# Reshaping a minibinder against YbeY

The binder covers a strand surface, neighbouring helices, a tryptophan-bearing loop and a histidine cluster on endoribonuclease YbeY from a Synergistaceae bacterium. It has 76 residues and reaches this surface with two helices and a tail.

Target sequence: MTFEFTFDLKEKSDISHENIKKIENIYTSFLLKKNVIPEAVSYVNVSLTFMDLSNMTILNNEYRHMSEGTDVLSFPFWETEDSFFSPPLDWRFLPLGDIIICPEIIKQNAIEQKKEVINEMVLVIFHGLLHLIGYDHDNNERKQQMWKEQNDLLLEYFTSNT

Starting binder: MSEEEELIEEVEKRMLKRFIKVFIKELEYHEEKLKKAIKDESDEEEIKEIKKQLDKFEKEFNKELYKFKGLFFAKI

This is the structural model for those sequences.
């Protein structure tokens, strides 16, 4: 079973086309390995948007009731109670959800952790992608599972030539 | 309407538009299948099956659209 995974993002974005293509390839392989995408699906899509700190603070307040900004907000379309991933089984085109990222906070976090900005950006993108298929960190067991997948994806990104 | 309310509305409209685009693309796909089956003079059972698939999709889409219009939620 094969499908095509792509991001939907604006032409001007805070991440290069080359880096996006690499993430798309790695996440495609990840989704195939996990076998979580219904067999009918031919196309999988995620919206990726970048917003400034002011807008992210507004959104974080609206959807999470927090007064500060955040580096990422993920909007899963197919999550049910208990974080189960339950997409439609017969759709050929499957949007997973939307990911909104604040580059300002990513840059701040990278500086504080003495990491490259691109490393932090890729980490946050994979983190958001995992949320869209039902991963979460609301308890210790789920957190460890999500962190393992996140670390494996990061390792592949930085050790892969394509 | 405030700038905050406009931002929230734009984000939610964008998510809803992506959902609707899926519906339109699927309708176009089934319409193409039906037109081809009629042009090729396929038997009644094949045309009936294409219509059945379209009806099933419309029913499931309306169910998912109803749930989607009720609440958006976000994770970090």
């Amino acid at each position: 079973m094969t499908f095509e995974f792509t991001f939907d993002l604006k032409e001007k974005s805070d991440i290069s086309h080359e880096n996006i293509k690499k993430i798309e390839n790695i996440y495609t392989s990840f989704l195939l390995k996990k076998n979580v995408i219904p067999e009918a699906v031919s196309y999988v899509n995620v919206s990726l948007t970048f917003m400034d700190l002011s807008n992210m603070t507004i959104l974080n307040n609206e959807y999470r009731h927090m007064s500060e900004g955040t580096d990422v907000l993920s909007f899963p379309f197919w999550e049910t109670e208990d974080s189960f991933f339950s997409p439609p089984l017969d759709w050929r085109f499957l949007p997973l959800g939307d990911i909104i990222i604040c580059p300002e906070i990513i840059k701040q976090n990278a500086i504080e952790q003495k990491k490259e900005v691109i490393n932090e950006m890729v980490l946050v993108i994979f983190h958001g992608l995992l949320h869209l298929i039902g991963y979460d960190h609301d308890n210790n067991e789920r957190k460890q599972q999500m962190w393992k997948e996140q670390n494996d994806l990061l390792l592949e990104y930085f050790t892969s030539n394509t | 309407m405030s700038e905050e309310e406009e931002l929230i509305e734009e984000v939610e409209k964008r998510m809803l538009k992506r959902f609707i685009k899926v519906f339109i693309k699927e309708l176009e796909y089934h319409e193409e299948k039906l037109k081809k089956a009629i042009k090729d003079e396929s038997d009644e059972e094949e045309i009936k099956e294409i219509k059945k698939q379209l009806d099933k999709f419309e029913k499931e889409f309306n169910k998912e659209l109803y749930k989607f219009k009720g609440l958006f939620f976000a994770k970090i």

All structures and outcomes here are computed, and none is measured in a laboratory. Each candidate is built on and compared with the working design, the best so far, initially the starting binder. Residues belong to the binder unless marked as the target's.

## V to F at position 11, E to D at position 12

How would these mutations change engagement with the target?

Prediction: Engagement weakens. F11 adds contacts with target Y63 and F75, while the shorter D12 keeps its hydrogen bond to target Y63 but stops packing against it. Either crowding or lost packing could be responsible.

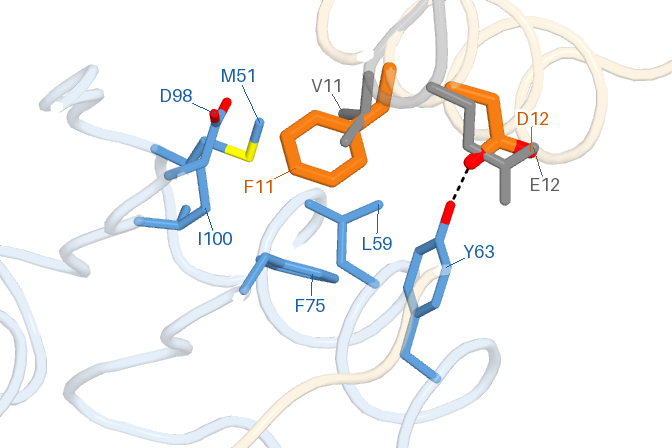
V to F at position 11 and E to D at 12 near target L59, Y63 and F75, with old side chains gray, new ones orange and target residues blue. Dashes in these pictures mark polar contacts in a single prediction; the text counts only contacts that most of the models share.

## E to T at position 12, M to W at position 15

Is this candidate a tighter or looser binder?

Prediction: Looser. W15 gains a hydrogen bond to target D98 and reaches target Y63, but T12 loses its bond to that tyrosine and only grazes it. The larger ring apparently fails to compensate, or is itself too bulky.

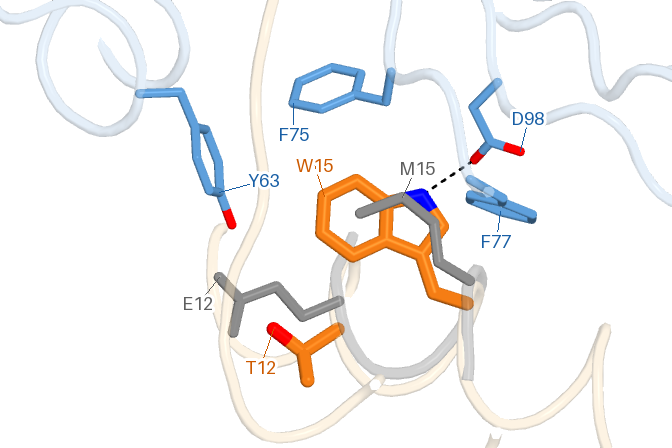
E to T at position 12 and M to W at 15, near target Y63 and D98.

## M to Y at position 15, F to V at position 68

Does this pair make the association less stable?

Prediction: Yes, stability falls. Y15 adds a hydrogen bond to the backbone of target P76, but the small V68 gives up target F77. Either mutation could carry the cost.

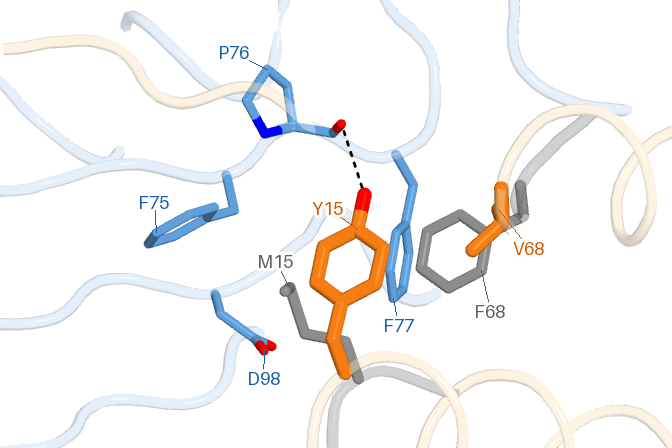
M to Y at position 15 and F to V at 68, near target P76 and F77.

## R to F at position 14, F to K at position 61

Do these mutations disrupt the association?

Prediction: Yes, it is disrupted. F14 rests on target S47 but cannot reproduce arginine's hydrogen bond to target T49. K61 also abandons the aromatic contact with target W91.

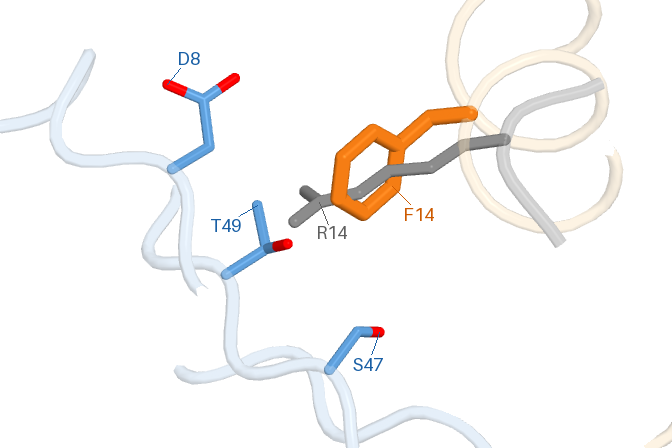
R to F at position 14, near target S47 and T49.

## K to M at position 25, F to V at position 72

How would this pair change engagement?

Prediction: It is essentially unchanged. M25 lies against target F93 as lysine does, suggesting that a hydrocarbon stretch suffices. V72 keeps target Y63 and adds target F75.

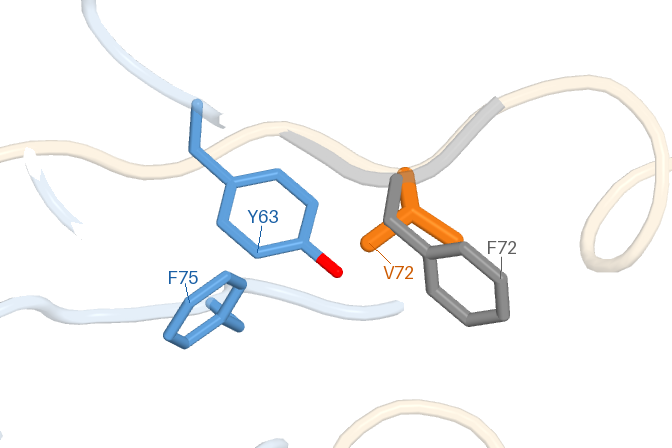
F to V at position 72, near target Y63 and F75.

## V to F at position 22, F to I at position 68

Does this candidate bind more tightly or more loosely?

Prediction: Neither. F22 reaches target Y43 and N45, and I68 preserves contact with target F77. Positions 22, 61 and 64 lose target W91, perhaps offsetting the gains.

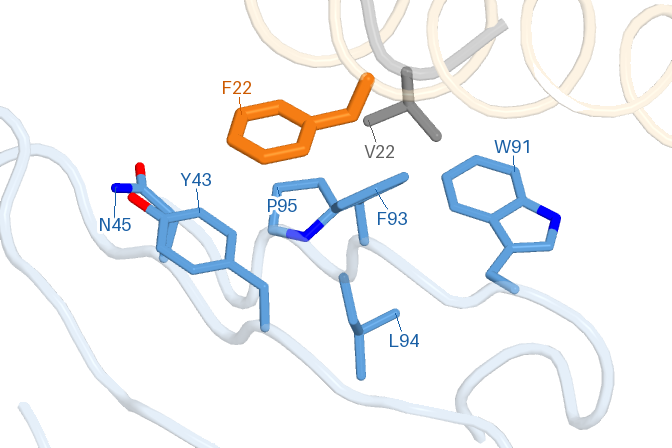
V to F at position 22, near target Y43, N45 and W91.

## A to P at position 74

Does proline make the association less stable?

Prediction: No, stability is about the same. P74 touches target Y63, L73 and F75 just as alanine does, so the tail seems to accommodate its rigid ring.

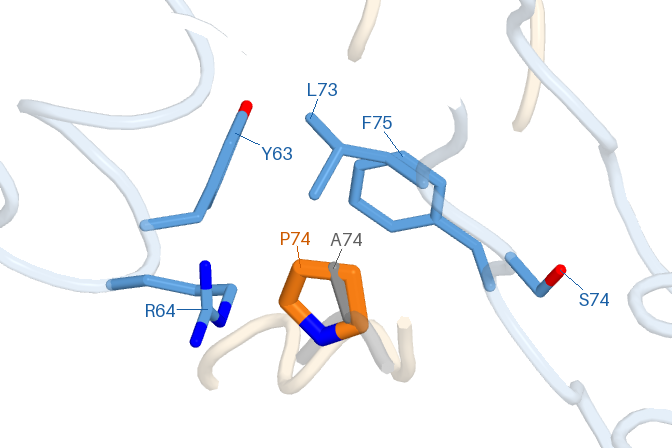
A to P at position 74, near target Y63, L73 and F75.

## R to N at position 18, V to Y at position 22

Does this pair disrupt the association?

Prediction: No, it is largely unaffected. N18 replaces arginine's salt bridge to target D98 with hydrogen bonds to target S47 and D98. Y22 takes over the hydrogen bond to target N45, possibly balancing the exchange.

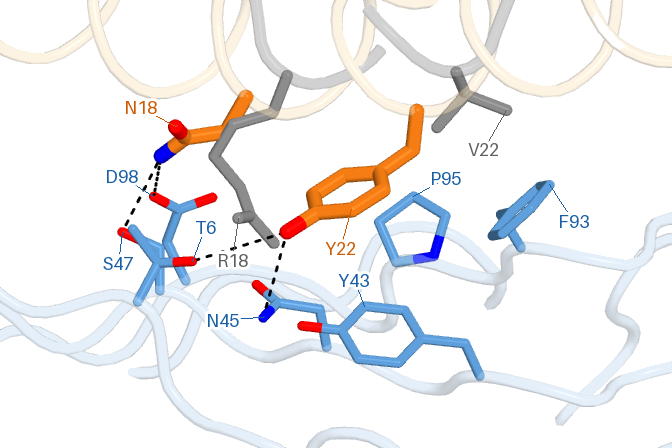
R to N at position 18 and V to Y at 22, near target N45, S47 and D98.

## R to H at position 18, V to F at position 22

How would these mutations change engagement?

Prediction: Engagement strengthens, and both enter the working design. H18 hydrogen-bonds to target N45 and D98 while packing against target V46, S47, F77 and P95. F22 again reaches target Y43. Since F22 brings no gain alongside I68, histidine's polar ring may be what suits these strands, though it is never tested alone.

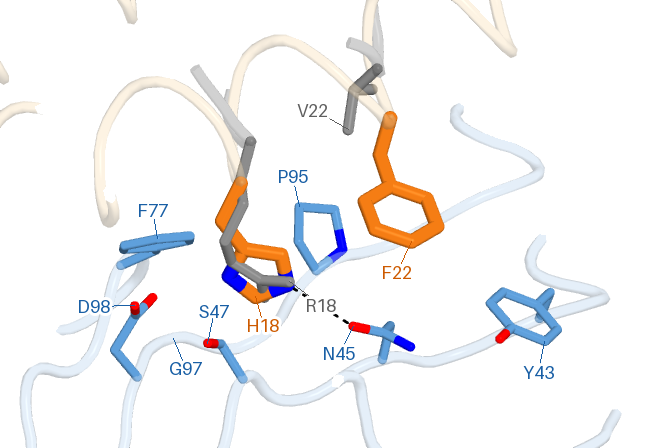
R to H at position 18 and V to F at 22, near target Y43, N45 and D98.

## I to F at position 76

Is this candidate tighter or looser than the new working design?

Prediction: Neither; affinity is similar. F76 keeps target R64 and the bonds to target H131 and H137, while losing target T70 and H127. Those bonds use the binder's backbone, which may explain the tolerance.

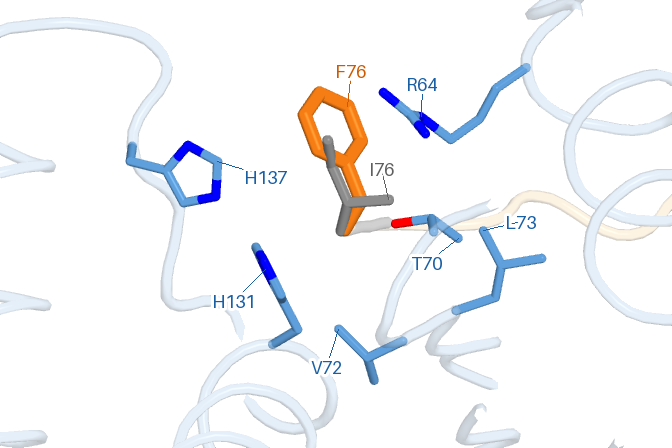
I to F at position 76, near target R64, H131 and H137.

## K to R at position 56, F to V at 57, F to L at 72, K to R at 75

Do these mutations make the association less stable?

Prediction: No, it becomes more stable, and all four are kept. R56 retains the salt bridge to target D90, and R75 those to target E79 and D136. V57 and L72 touch less than their predecessors, while K67 gains a hydrogen bond to the backbone of target F77. Arginine may pair better with these carboxylates, but no single mutation can be credited.

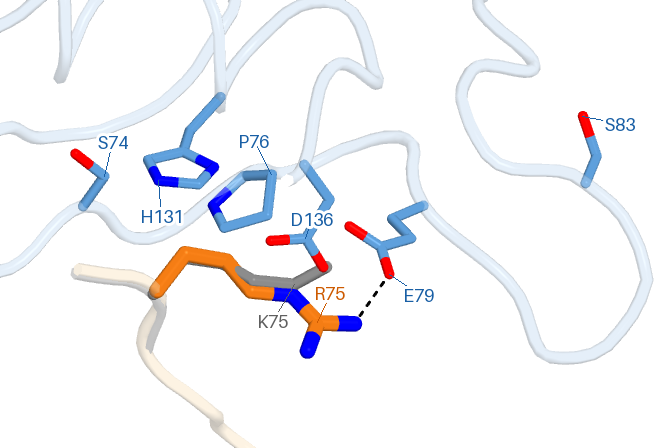
K to R at position 75, near target E79 and D136.

## L to E at position 7, H to Q at 18, F to E at 23, K to V at 67

Does this set disrupt the association?

Prediction: Yes, severely. The charged E7 leaves the hydrophobic patch of target M51, I58 and L59. Q18 loses the hydrogen bonds to target N45 and D98, and V67 those to the target backbone. E23 does pack against target W91, but the combined losses probably dominate.

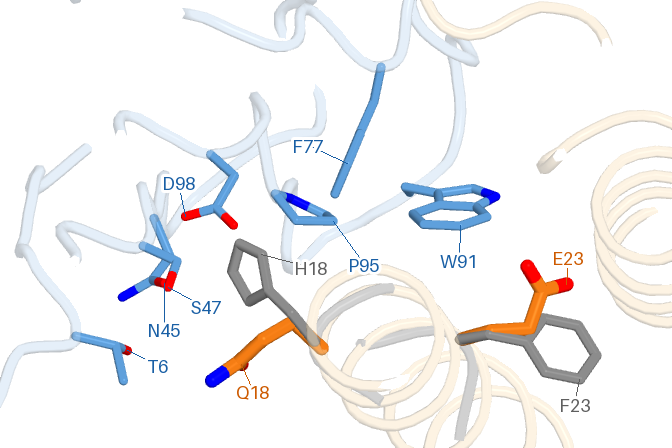
H to Q at position 18 and F to E at 23, near target N45, W91 and D98.

## I to F at position 76, revisited

How would this mutation change engagement in the current working design?

Prediction: It stays about level. F76 preserves the backbone bonds to target H127, H131 and H137, and extra packing on the last brings no evident benefit.

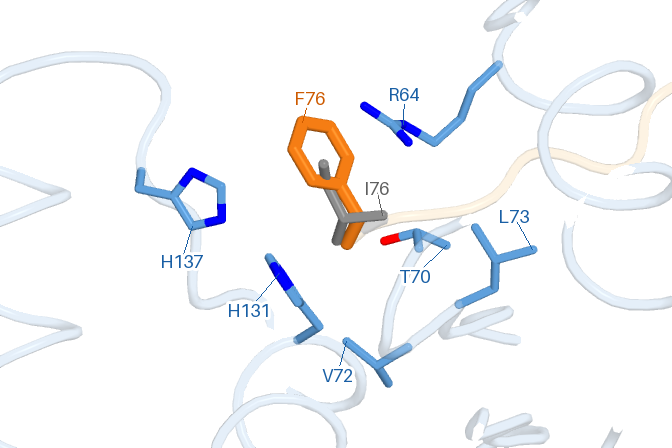
I to F at position 76, near target R64 and H137.

## K to V at position 25, Y to E at position 29

Is this candidate a tighter or looser binder?

Prediction: Looser. V25 still touches target F93, while E29 trades packing on target R92 and F93 for a salt bridge to that arginine. The charge pair may be worth less than the ring, though valine could share the blame.

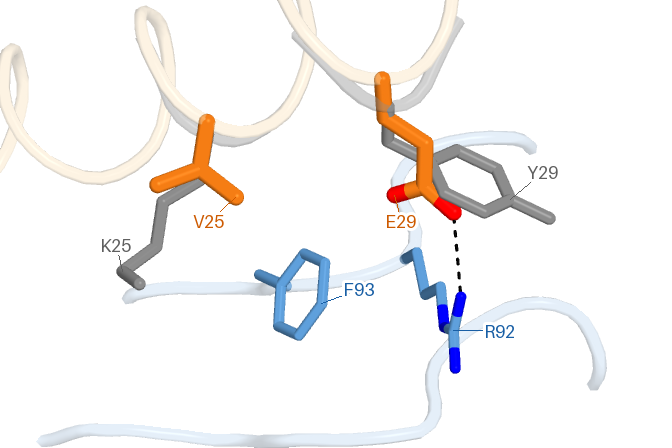
K to V at position 25 and Y to E at 29, near target R92 and F93.

## K to I at position 25, I to F at position 76

Does this pair make the association less stable?

Prediction: No, stability hardly moves. I25 holds target F93, and F76 keeps its bonds to the target histidines. Tolerance of a branched residue at 25 hints that E29 causes the previous loss.

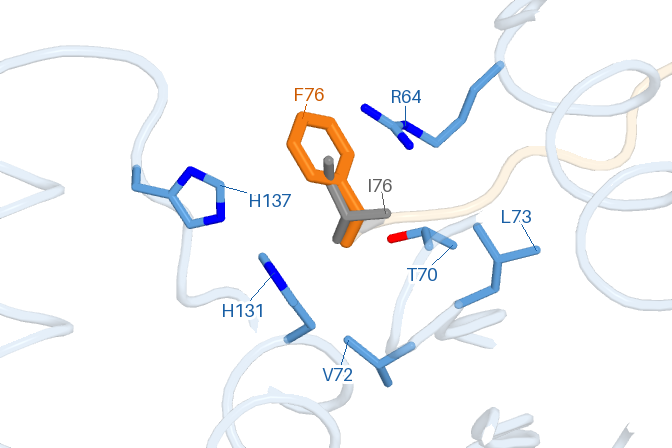
I to F at position 76, near target H131 and H137.

## M to I at position 15, A to P at position 74

Do these mutations disrupt the association?

Prediction: No, it is much the same. I15 adds target F77 and P74 adds target Y63, but L7 and V11 lose target M51, possibly cancelling the benefit.

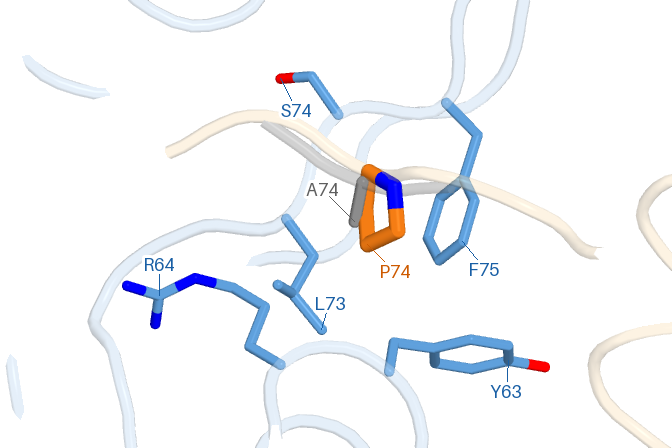
A to P at position 74, near target Y63 and F75.

## F to L at position 19

How would leucine here change engagement?

Prediction: It strengthens engagement and is kept. L19 stays against target F77 and W78 but releases target W91, while H18 regains target P95. A smaller hydrophobic residue may let the helix settle better among these rings.

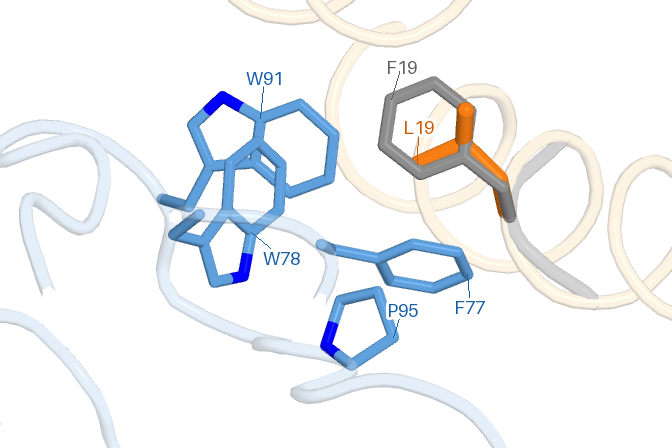
F to L at position 19, near target F77, W78 and W91.

## E to N at position 26, A to P at position 74

Is this candidate tighter or looser than the working design?

Prediction: Tighter, and both mutations are kept. N26 retains hydrogen bonds to the backbone of target R92 and F93, shifting its packing from the arginine to the phenylalanine. P74 adds target Y63 and R64. Proline's earlier neutral results point toward asparagine or the combination, but neither mutation is isolated here.

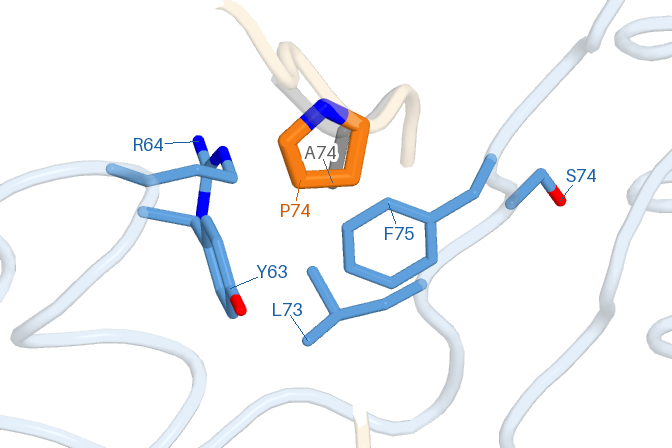
A to P at position 74, near target Y63 and R64.

## What this target wants from a binder

This last candidate is the best overall and is predicted to bind far better than the starting binder.

Final sequence: MSEEEELIEEVEKRMLKHLIKFFIKNLEYHEEKLKKAIKDESDEEEIKEIKKQLDRVEKEFNKELYKFKGLLFPRI

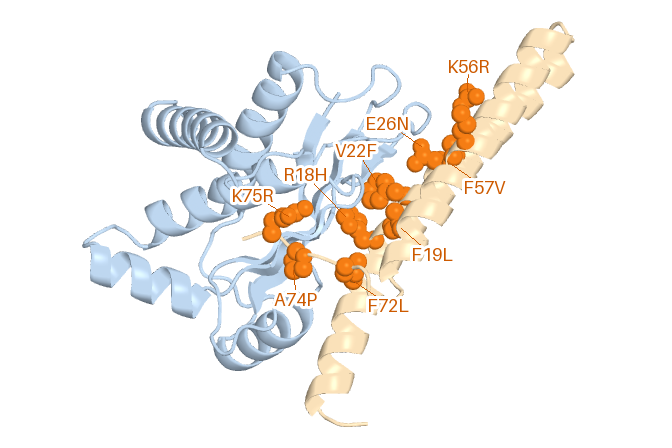
The final complex, with the target pale blue, the binder pale orange and side chains that differ from the start as orange spheres.

Along the first helix, the predictions favor aliphatic L7 and V11 against the hydrophobic patch around target L59, and E12 bonded to target Y63. They favor H18 with F22 on the strands, leucine over phenylalanine at 19, and N26 and aromatic Y29 beside target R92 and F93.

Elsewhere, the favored design places arginines at 56 and 75 against target carboxylates and K67 against the target's loop backbone. Its tail packs through P74 and bonds to the target histidines through the backbone at 76, where isoleucine and phenylalanine both serve.

The predictions disfavor candidates with aromatic residues at 11 or 15, shortened side chains at 12, or glutamate at 7 or 29, as well as those that strip hydrogen bonds from 14, 18 or 67. Each of these warnings comes from combined mutations, so the individual costs remain uncertain.